The target was a PIG-L family deacetylase from Vibrionaceae.

Target sequence: MLFKFILPIMLSLGAQNATADIYNLEGKENLIIISPHQDDALLTFGGYLQFLKNAGKLDSVRTEINVMIGLSNYSTNWHNVISEHRIMHIAQNRYSEDLTGLSELLGGWDKFRYKIQGLWDAPLRGYEGGVTAGGGSSGTFKDFRLEEIAEFNHAVEIIKPMLINDKSFVLVPIANGNHIDHFIMKEAVIKAAYALGDKAQATIIFGQDQPYTGANPSDENNEINALIKRLPPNSITKNYVSLAKDSNGETSKLRIYKKDYFTQYDEGYLTPLENNIEEILYIWKPETYKFVQSHADCRDDQIFCQLAQ

Starting minibinder sequence: RFKLLDVTVYVYKEGDNSYIIFLTKFKDKNGETHYYLGVFLIDDDGRLRPVDPSDVDIDIDDLR

Structure prediction before any mutation:
Amino acid sequence: MLFKFILPIMLSLGAQNATADIYNLEGKENLIIISPHQDDALLTFGGYLQFLKNAGKLDSVRTEINVMIGLSNYSTNWHNVISEHRIMHIAQNRYSEDLTGLSELLGGWDKFRYKIQGLWDAPLRGYEGGVTAGGGSSGTFKDFRLEEIAEFNHAVEIIKPMLINDKSFVLVPIANGNHIDHFIMKEAVIKAAYALGDKAQATIIFGQDQPYTGANPSDENNEINALIKRLPPNSITKNYVSLAKDSNGETSKLRIYKKDYFTQYDEGYLTPLENNIEEILYIWKPETYKFVQSHADCRDDQIFCQLAQ
Amino acid sequence: RFKLLDVTVYVYKEGDNSYIIFLTKFKDKNGETHYYLGVFLIDDDGRLRPVDPSDVDIDIDDLR
Repeated sequence: MLFKFILPIMLSLGAQNATADIYNLEGKENLIIISPHQDDALLTFGGYLQFLKNAGKLDSVRTEINVMIGLSNYSTNWHNVISEHRIMHIAQNRYSEDLTGLSELLGGWDKFRYKIQGLWDAPLRGYEGGVTAGGGSSGTFKDFRLEEIAEFNHAVEIIKPMLINDKSFVLVPIANGNHIDHFIMKEAVIKAAYALGDKAQATIIFGQDQPYTGANPSDENNEINALIKRLPPNSITKNYVSLAKDSNGETSKLRIYKKDYFTQYDEGYLTPLENNIEEILYIWKPETYKFVQSHADCRDDQIFCQLAQ
Repeated sequence: RFKLLDVTVYVYKEGDNSYIIFLTKFKDKNGETHYYLGVFLIDDDGRLRPVDPSDVDIDIDDLR
């Protein structure tokens, strides 16, 4: 027998790539967060980021926030003006709030990179009710505009380079709460991973969108269960991060949201965020990216849910 | 519709004041490139407050 040591190595290598260590960041050099809007890195992953900071783990990685929706006219108190000047003004105010909040969360301006991509917020793409993505779950694209196809494809191309490096974690919200922008980003990640196949070597991690998950706890598993049905058994592992409250009874996520996110302040967010004392992280095993299937309910005219060209 | 090309962020100090500056580069519907400058004072509470760009000594050409 040539190499007794070869047989154990072959079996071990296959198994050992199946579970990433998100608590220690072992073997990782990059932590990349895909933030649909200029608040979603805090709202979805703020507890996990605070955990890593307090554990002293962030010094070993490059933390990068990718804000995909770089252009918005939305403010909670003011959102009925559509002009180039107003869009640039609102977007820059949202950048300033997010930079301030993330700097406080992570312990300084030098603790992360902040990248702004050129996608448009849902209200600028013709969705009714400002930030409202429209009705129902993942099937709400029935009246989408032709530009949605172009926006989705653009998101896919921005995401692909993030998925190449096996020393990267890539974090994205799972799209709980039916926000069209969150759904587009989540599906763009899935499409990019499928299209890259064996070249997609980064570990993809899904988080639960806030405040939407906290506002609708009975729906918290809808999007992740839909994804699990598209994958081989044991493709996804579920992990938890507990969020400590301070002496005022607030998580860092809630406190920073209230303090720094002025244009996005909504009293309706407070109770869901107060109750958000645990974050759930779903690790998608890279060896199963190429096996993901299209949505079971995908119609021929809904290219977002179709993986094959 | 117009296209976002780039957003550059600067930290700028003038006297006792510190500022965050955004330089947004975009292409309009006609394909012409424009810049939009945003200046934010970092106040004593650590909040960012927008200020008029003319109130600081900034030249867009010095930023890029």

All structures and outcomes described here were predicted by a model and, though plausible, have not been checked by experiment.

The first round made the change F2→I in the binder's N-terminal loop, where the phenylalanine lay against target residues L71, E84, I87, M88 and W120. With isoleucine there, predicted binding appeared greatly enhanced, and this design became the template, the best so far and the basis for further changes. I2 packed only against target E84 but gained a backbone hydrogen bond to W120, while binder D28 came close to the like-charged E84. The smaller side chain may have let the main chain settle against W120, outweighing the lost packing.

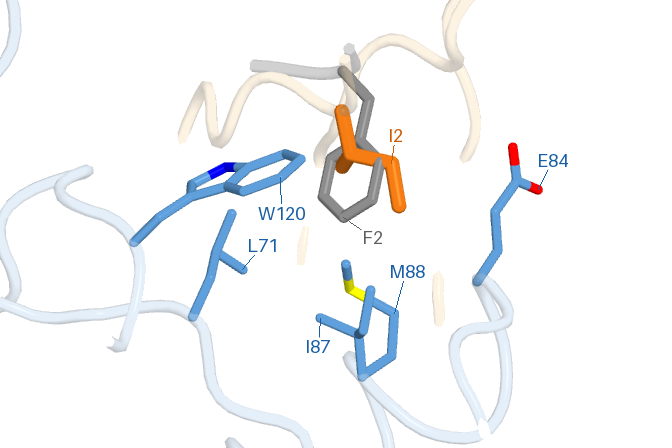
F2→I, with the old side chain in gray, the new one in orange, and target L71, E84, I87, M88 and W120 in blue. Each close-up shows one of several predicted models, with close polar atoms joined by dashes; a bond that most other predictions lack is treated as absent in the text.

The second round combined I2→V, at the residue touching target E84 and W120, with L4→I in the first strand, where leucine rested on target G70, L71 and G118. Modelled binding after these changes was far worse than the template's. The binder could no longer be placed reliably on the target, so there were no new contacts to interpret.

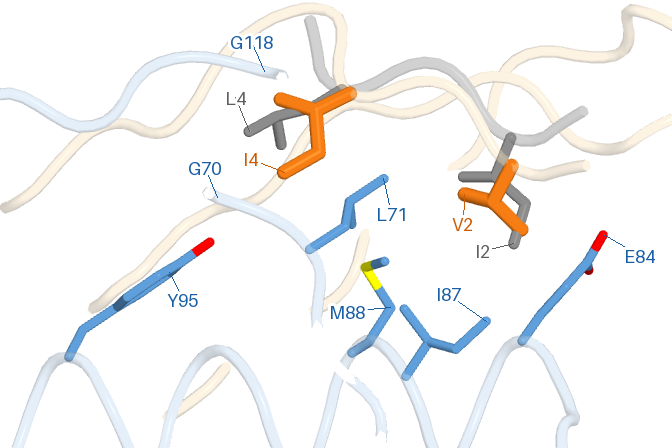
I2→V and L4→I, with target residues including G70, L71, E84, I87 and G118.

Next, L4→V shortened that same leucine, and F22→T replaced a second-strand ring that lay across target Q92, Y95, S96 and L99. Placed in the template, the pair seemed highly unfavorable to predicted binding. Again no dependable binding position emerged. Both changes removed nonpolar bulk from the interface, and either could have been responsible.

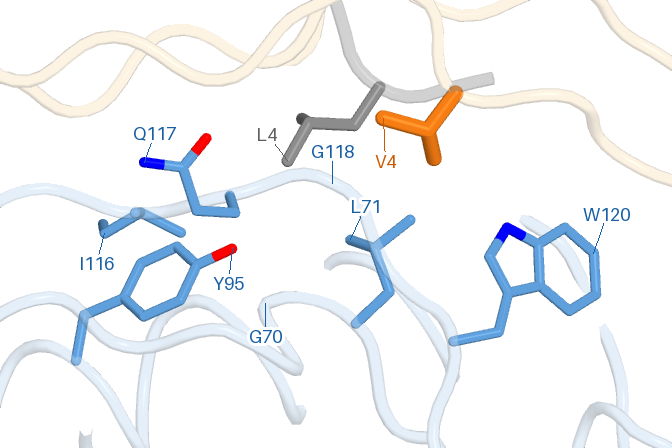
L4→V, with target residues including G70, L71, I116 and G118.

The fourth round paired F26→A with R47→K. Binder F26 had covered target E84 and M88, and binder R47 had leaned on target F262. By the model's estimate, these changes probably left the binder holding much less tightly. A26 made no consistent contact, K47 only grazed target T100 and K259, and binder Y36 lost its hold on target H85 and H89. Removing the ring may have loosened the neighboring packing along that helix, although the lysine could also have contributed.

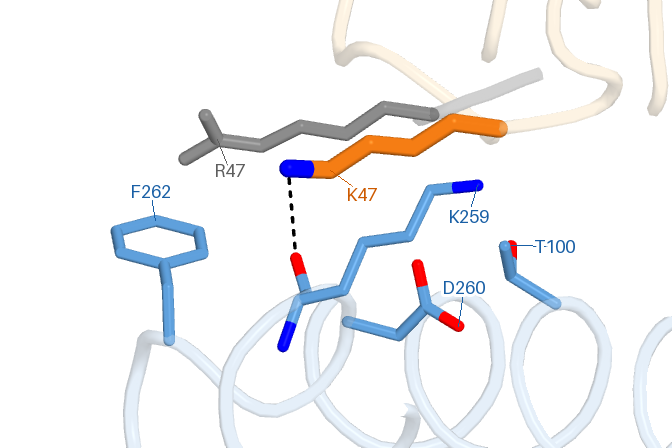
R47→K, with target T100, K259, D260 and F262.

The fifth round brought T24→S and L48→A. The threonine had touched target M88 and hydrogen-bonded to Q92, and the leucine had sat against target S96. The pair merited a look, because it improved predicted binding, and it was carried into the template. S24 kept the bond to Q92, while A48 merely brushed target S96, T100 and F262. Elsewhere, binder I2 reached target I87 and binder R47 reached target K259. Trimming the side chains perhaps let the sheet seat more comfortably, but neither change was tested alone.

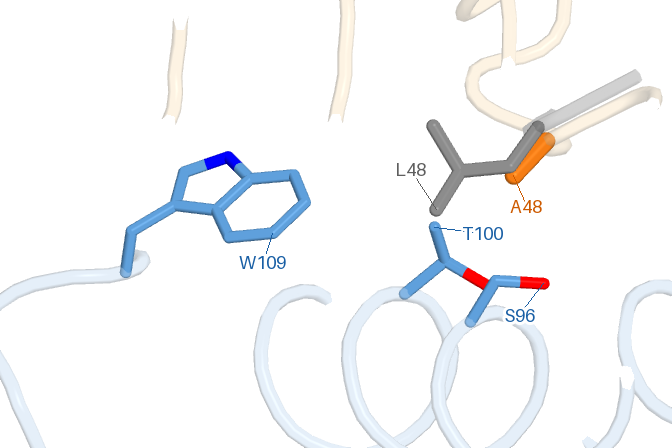
L48→A, with target S96, T100 and W109.

Then came L4→M and V7→R, both in the first strand, where L4 met target G70, L71 and G118 and V7 met target Y95 and I116. In their presence, computed binding appeared sharply diminished. The binder took up a different position, with M4 finding no stable partner and R7 skimming target D110 and R113. A long, charged side chain plausibly suited the nonpolar Y95 and I116 patch poorly, though methionine may have shared the blame.

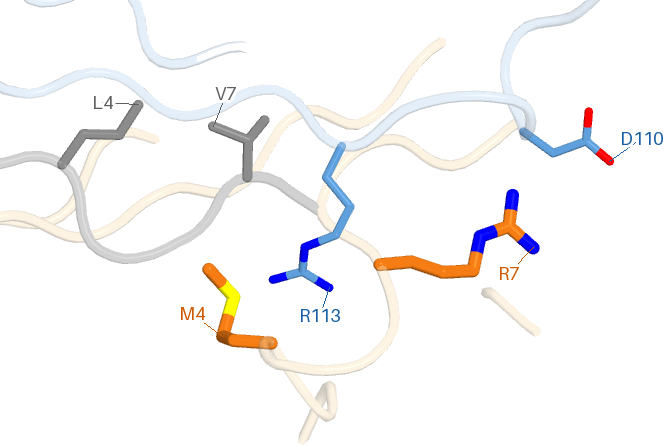
L4→M and V7→R, with the old binder laid onto the new pose beside target D110 and R113.

The seventh round introduced D45→Q, at a loop residue with a backbone hydrogen bond to target K259, and A48→Y, where alanine lightly touched target S96, T100 and F262. Expected binding afterward fell far below that of the template. Q45 preserved the backbone bond, and Y48 packed against target S96 and E97 while hydrogen-bonding to E97 and the backbone of N93. These added contacts did not explain the loss. Bulk at position 48 may have been costly, as may removing a negative charge near K259.

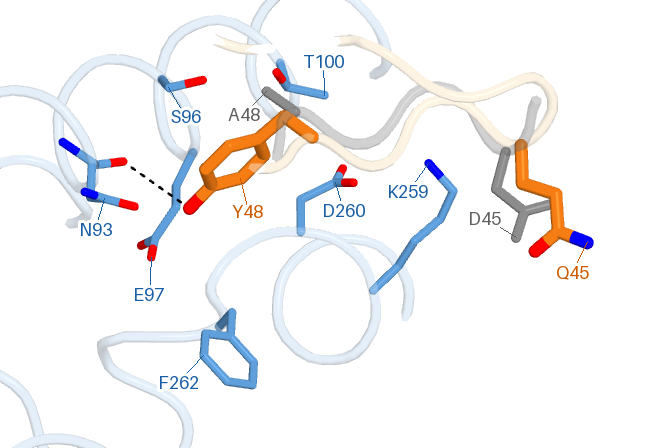
A48→Y and D45→Q, with target residues including N93, S96, E97 and K259.

The eighth round tried I2→L with D28→N. Binder I2 had contacted target E84, I87 and W120, and binder D28 had held its negative charge near E84. Together the changes seemed inconsequential for modelled binding, and the template stayed as it was. L2 lay against target L71, E84 and M88 and kept the backbone bond to W120, consistent with that bond mattering more than the exact packing. Neutral N28 hardly reached E84, and relieving the repulsion brought no evident gain in this pairing.

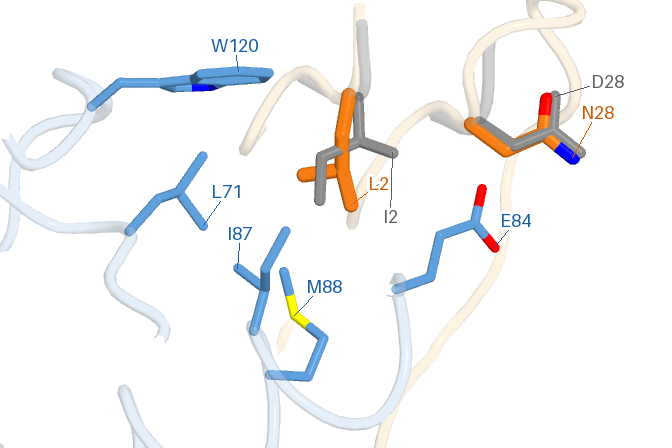
I2→L and D28→N, with target L71, E84, I87, M88 and W120.

In the ninth round, F22→H and Y36→L altered two residues facing one target helix. F22 had spanned target Q92, Y95, S96 and L99, while Y36 had covered target H85, M88, H89 and Q92 and hydrogen-bonded to H85. The prediction was that the binder probably held far less tightly. H22 hydrogen-bonded to S96 but lost L99, and L36 lost H85. The backbone bond from binder G38 to target Q92 also disappeared, as did the contact of binder F26 with target E84. Extra packing by binder I2 and L4 did not compensate, suggesting that one or both original rings helped hold the sheet against the helix.

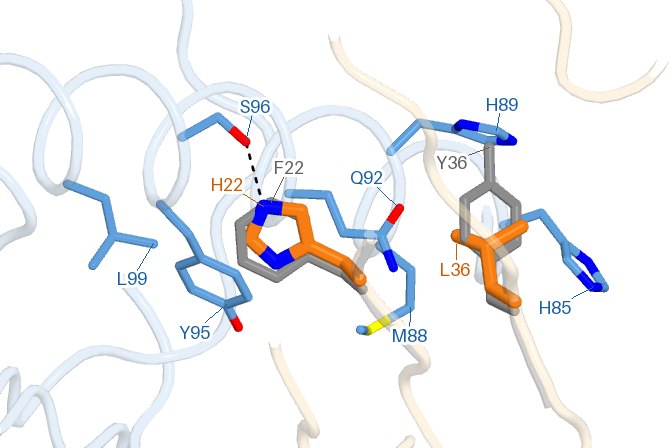
F22→H and Y36→L, with target H85, M88, H89, Q92, Y95, S96 and L99.

The tenth round made L4→I alone, at the leucine lying on target G70, L71 and G118. This change deserved attention, because it impaired predicted binding without altering side-chain size. I4 retained L71 and G118 but lost G70, and binder I2 slipped off target I87. Branching next to the backbone likely fitted this glycine-lined surface less well. The larger loss in the second round therefore suggested that I2→V had added harm, although the template differed then.

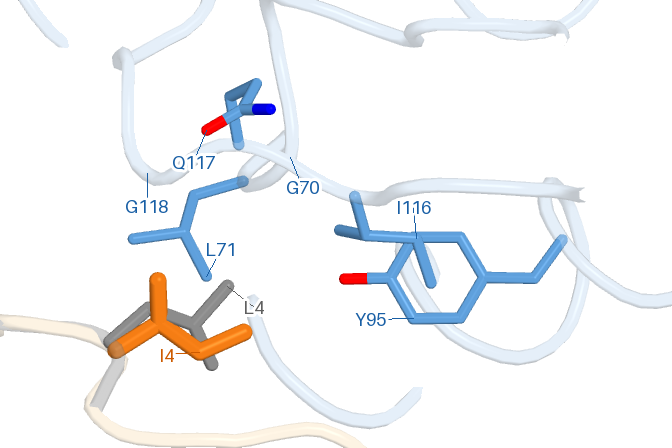
L4→I, with target G70, L71, Y95, I116, Q117 and G118.

R1→P and V7→L followed. The arginine had rested on target W120 and formed a salt bridge with E151, and the valine had touched target Y95 and I116. With both changes present, binding appeared much weaker in the model. P1 kept W120 but could not make the salt bridge. L7 kept both its partners, yet binder L4 lost target G70 and G118, and binder I2 lost target I87. The missing charge, or a larger residue nudging the strand, could have unsettled this whole segment.

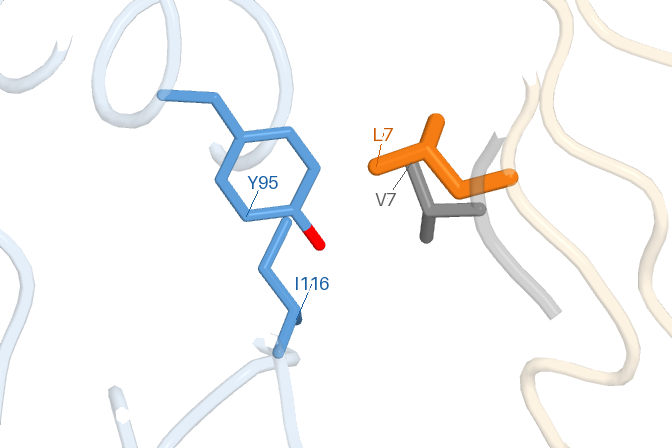
V7→L, with target Y95 and I116.

The twelfth round combined R1→K, again opposite target W120 and E151, with G46→P, at a fourth-strand glycine in faint contact with target T100, K259 and D260. The resulting binding was computed to be far worse than the template's. K1 preserved both of the arginine's interactions. P46 pressed against K259, and binder D45 exchanged its backbone bond to that lysine for a salt bridge. Proline, which restricts the backbone and lacks an amide hydrogen, seemed the likelier cause, but the two changes were not separated.

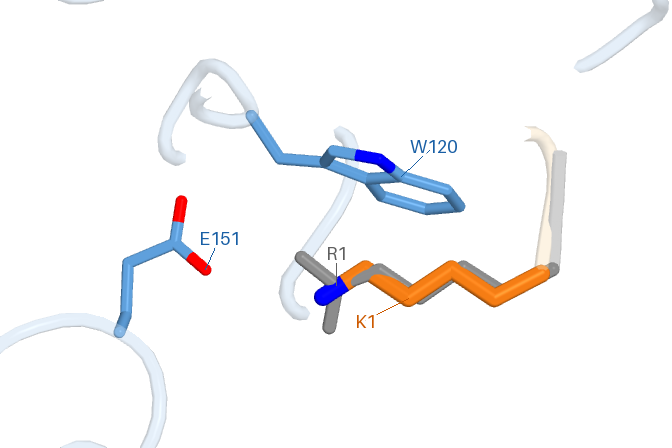
R1→K, with target W120 and E151.

The thirteenth round made V11→L, where valine met target W109, and L37→Y, where leucine scarcely reached target Q92. In the template, these changes seemed favorable to predicted binding, and both were kept. L11 still lay against W109, and Y37 remained marginal to Q92, so the contacts offered no clear explanation. Leucine might have covered the indole ring better, or tyrosine might have steadied the binder's own sheet.

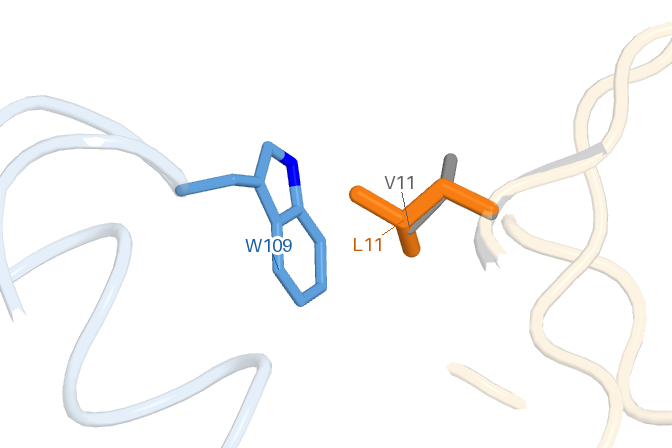
V11→L, with target W109.

Next were F40→Y and P50→D. Binder F40 had packed against target Q92, N93 and S96, and binder P50 had just brushed N93. According to the model, the pair probably left the binder holding about as tightly, and it was not adopted. Y40 kept the packing and added hydrogen bonds to the side chain and backbone of N93, while D50 bonded to target H89. The new bonds may only have repaid the cost of taking polar groups out of water.

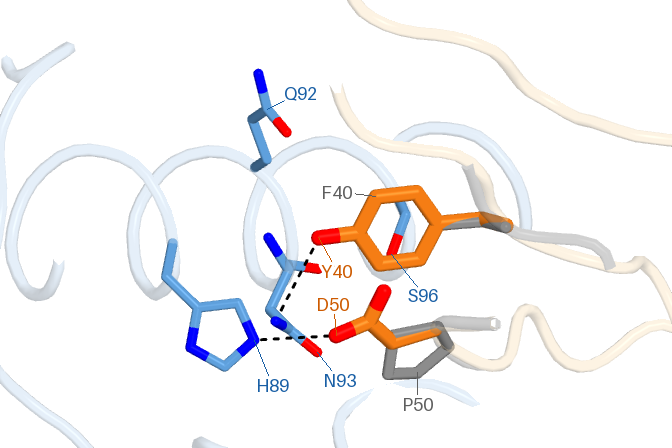
F40→Y and P50→D, with target H89, Q92, N93 and S96.

The fifteenth round repeated F40→Y over target Q92, N93 and S96, now with P53→F at a loop position lacking any consistent target contact. The combination was worth noting, because it left predicted binding essentially unmoved, and the template was retained. Y40 kept its packing and bonded to the backbone of N93, binder R47 gained a bond to the backbone of target K259, and F53 found no lasting partner. The ring at position 40 appeared sufficient without a hydroxyl.

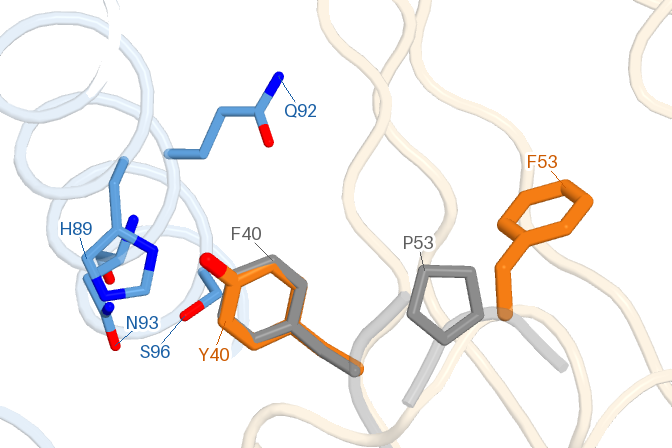
F40→Y and P53→F, with target H89, Q92, N93 and S96.

The best design overall was the template from the thirteenth round, carrying F2→I, V11→L, T24→S, L37→Y and L48→A. Its interface was modelled with confidence, and it was predicted to bind far better than the starting design.

Final sequence: RIKLLDVTVYLYKEGDNSYIIFLSKFKDKNGETHYYYGVFLIDDDGRARPVDPSDVDIDIDDLR

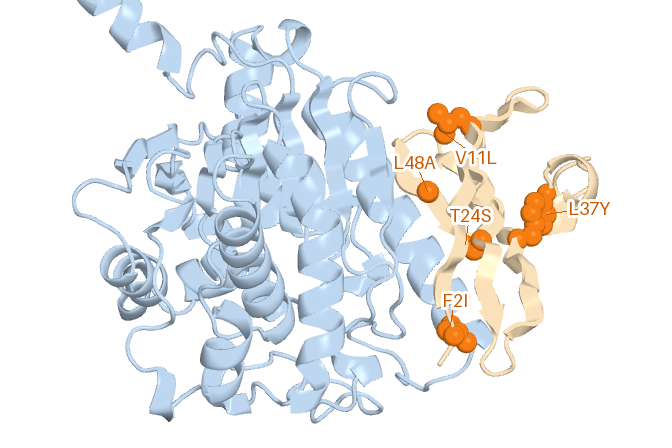
The final complex, with the target in pale blue, the binder in pale orange and side chains that differ from the start as orange spheres.

Taken together, the predictions favored a binder that laid aromatic side chains along the target helix from E84 to L99. Binder F22, F26, Y36 and F40 supplied that surface, while S24 and the backbones of Y36 and G38 hydrogen-bonded to target Q92. At the binder's N-terminus, the preferred arrangement was a positive residue at position 1 facing target E151, isoleucine or leucine at 2 with a backbone bond to target W120, leucine at 4 on target G70, L71 and G118, and valine at 7 on target Y95 and I116. Nonpolar L11, I20 and I42 of the binder gathered around target W109. Binder D45 and R47 engaged target K259, with R47 also on F262, and the favored designs had small residues at 46 and 48.

The clearest thing to avoid was a β-branched replacement for binder L4. On the less direct evidence of paired changes, the predictions also disfavored shrinking the aromatics at 22, 26 or 36, putting proline at 1 or 46, placing a larger or charged residue at 7, and putting tyrosine at 48. Designs that added hydrogen bonds around target N93 gained no predicted affinity, whereas the best one kept its aromatic packing and backbone bonds intact.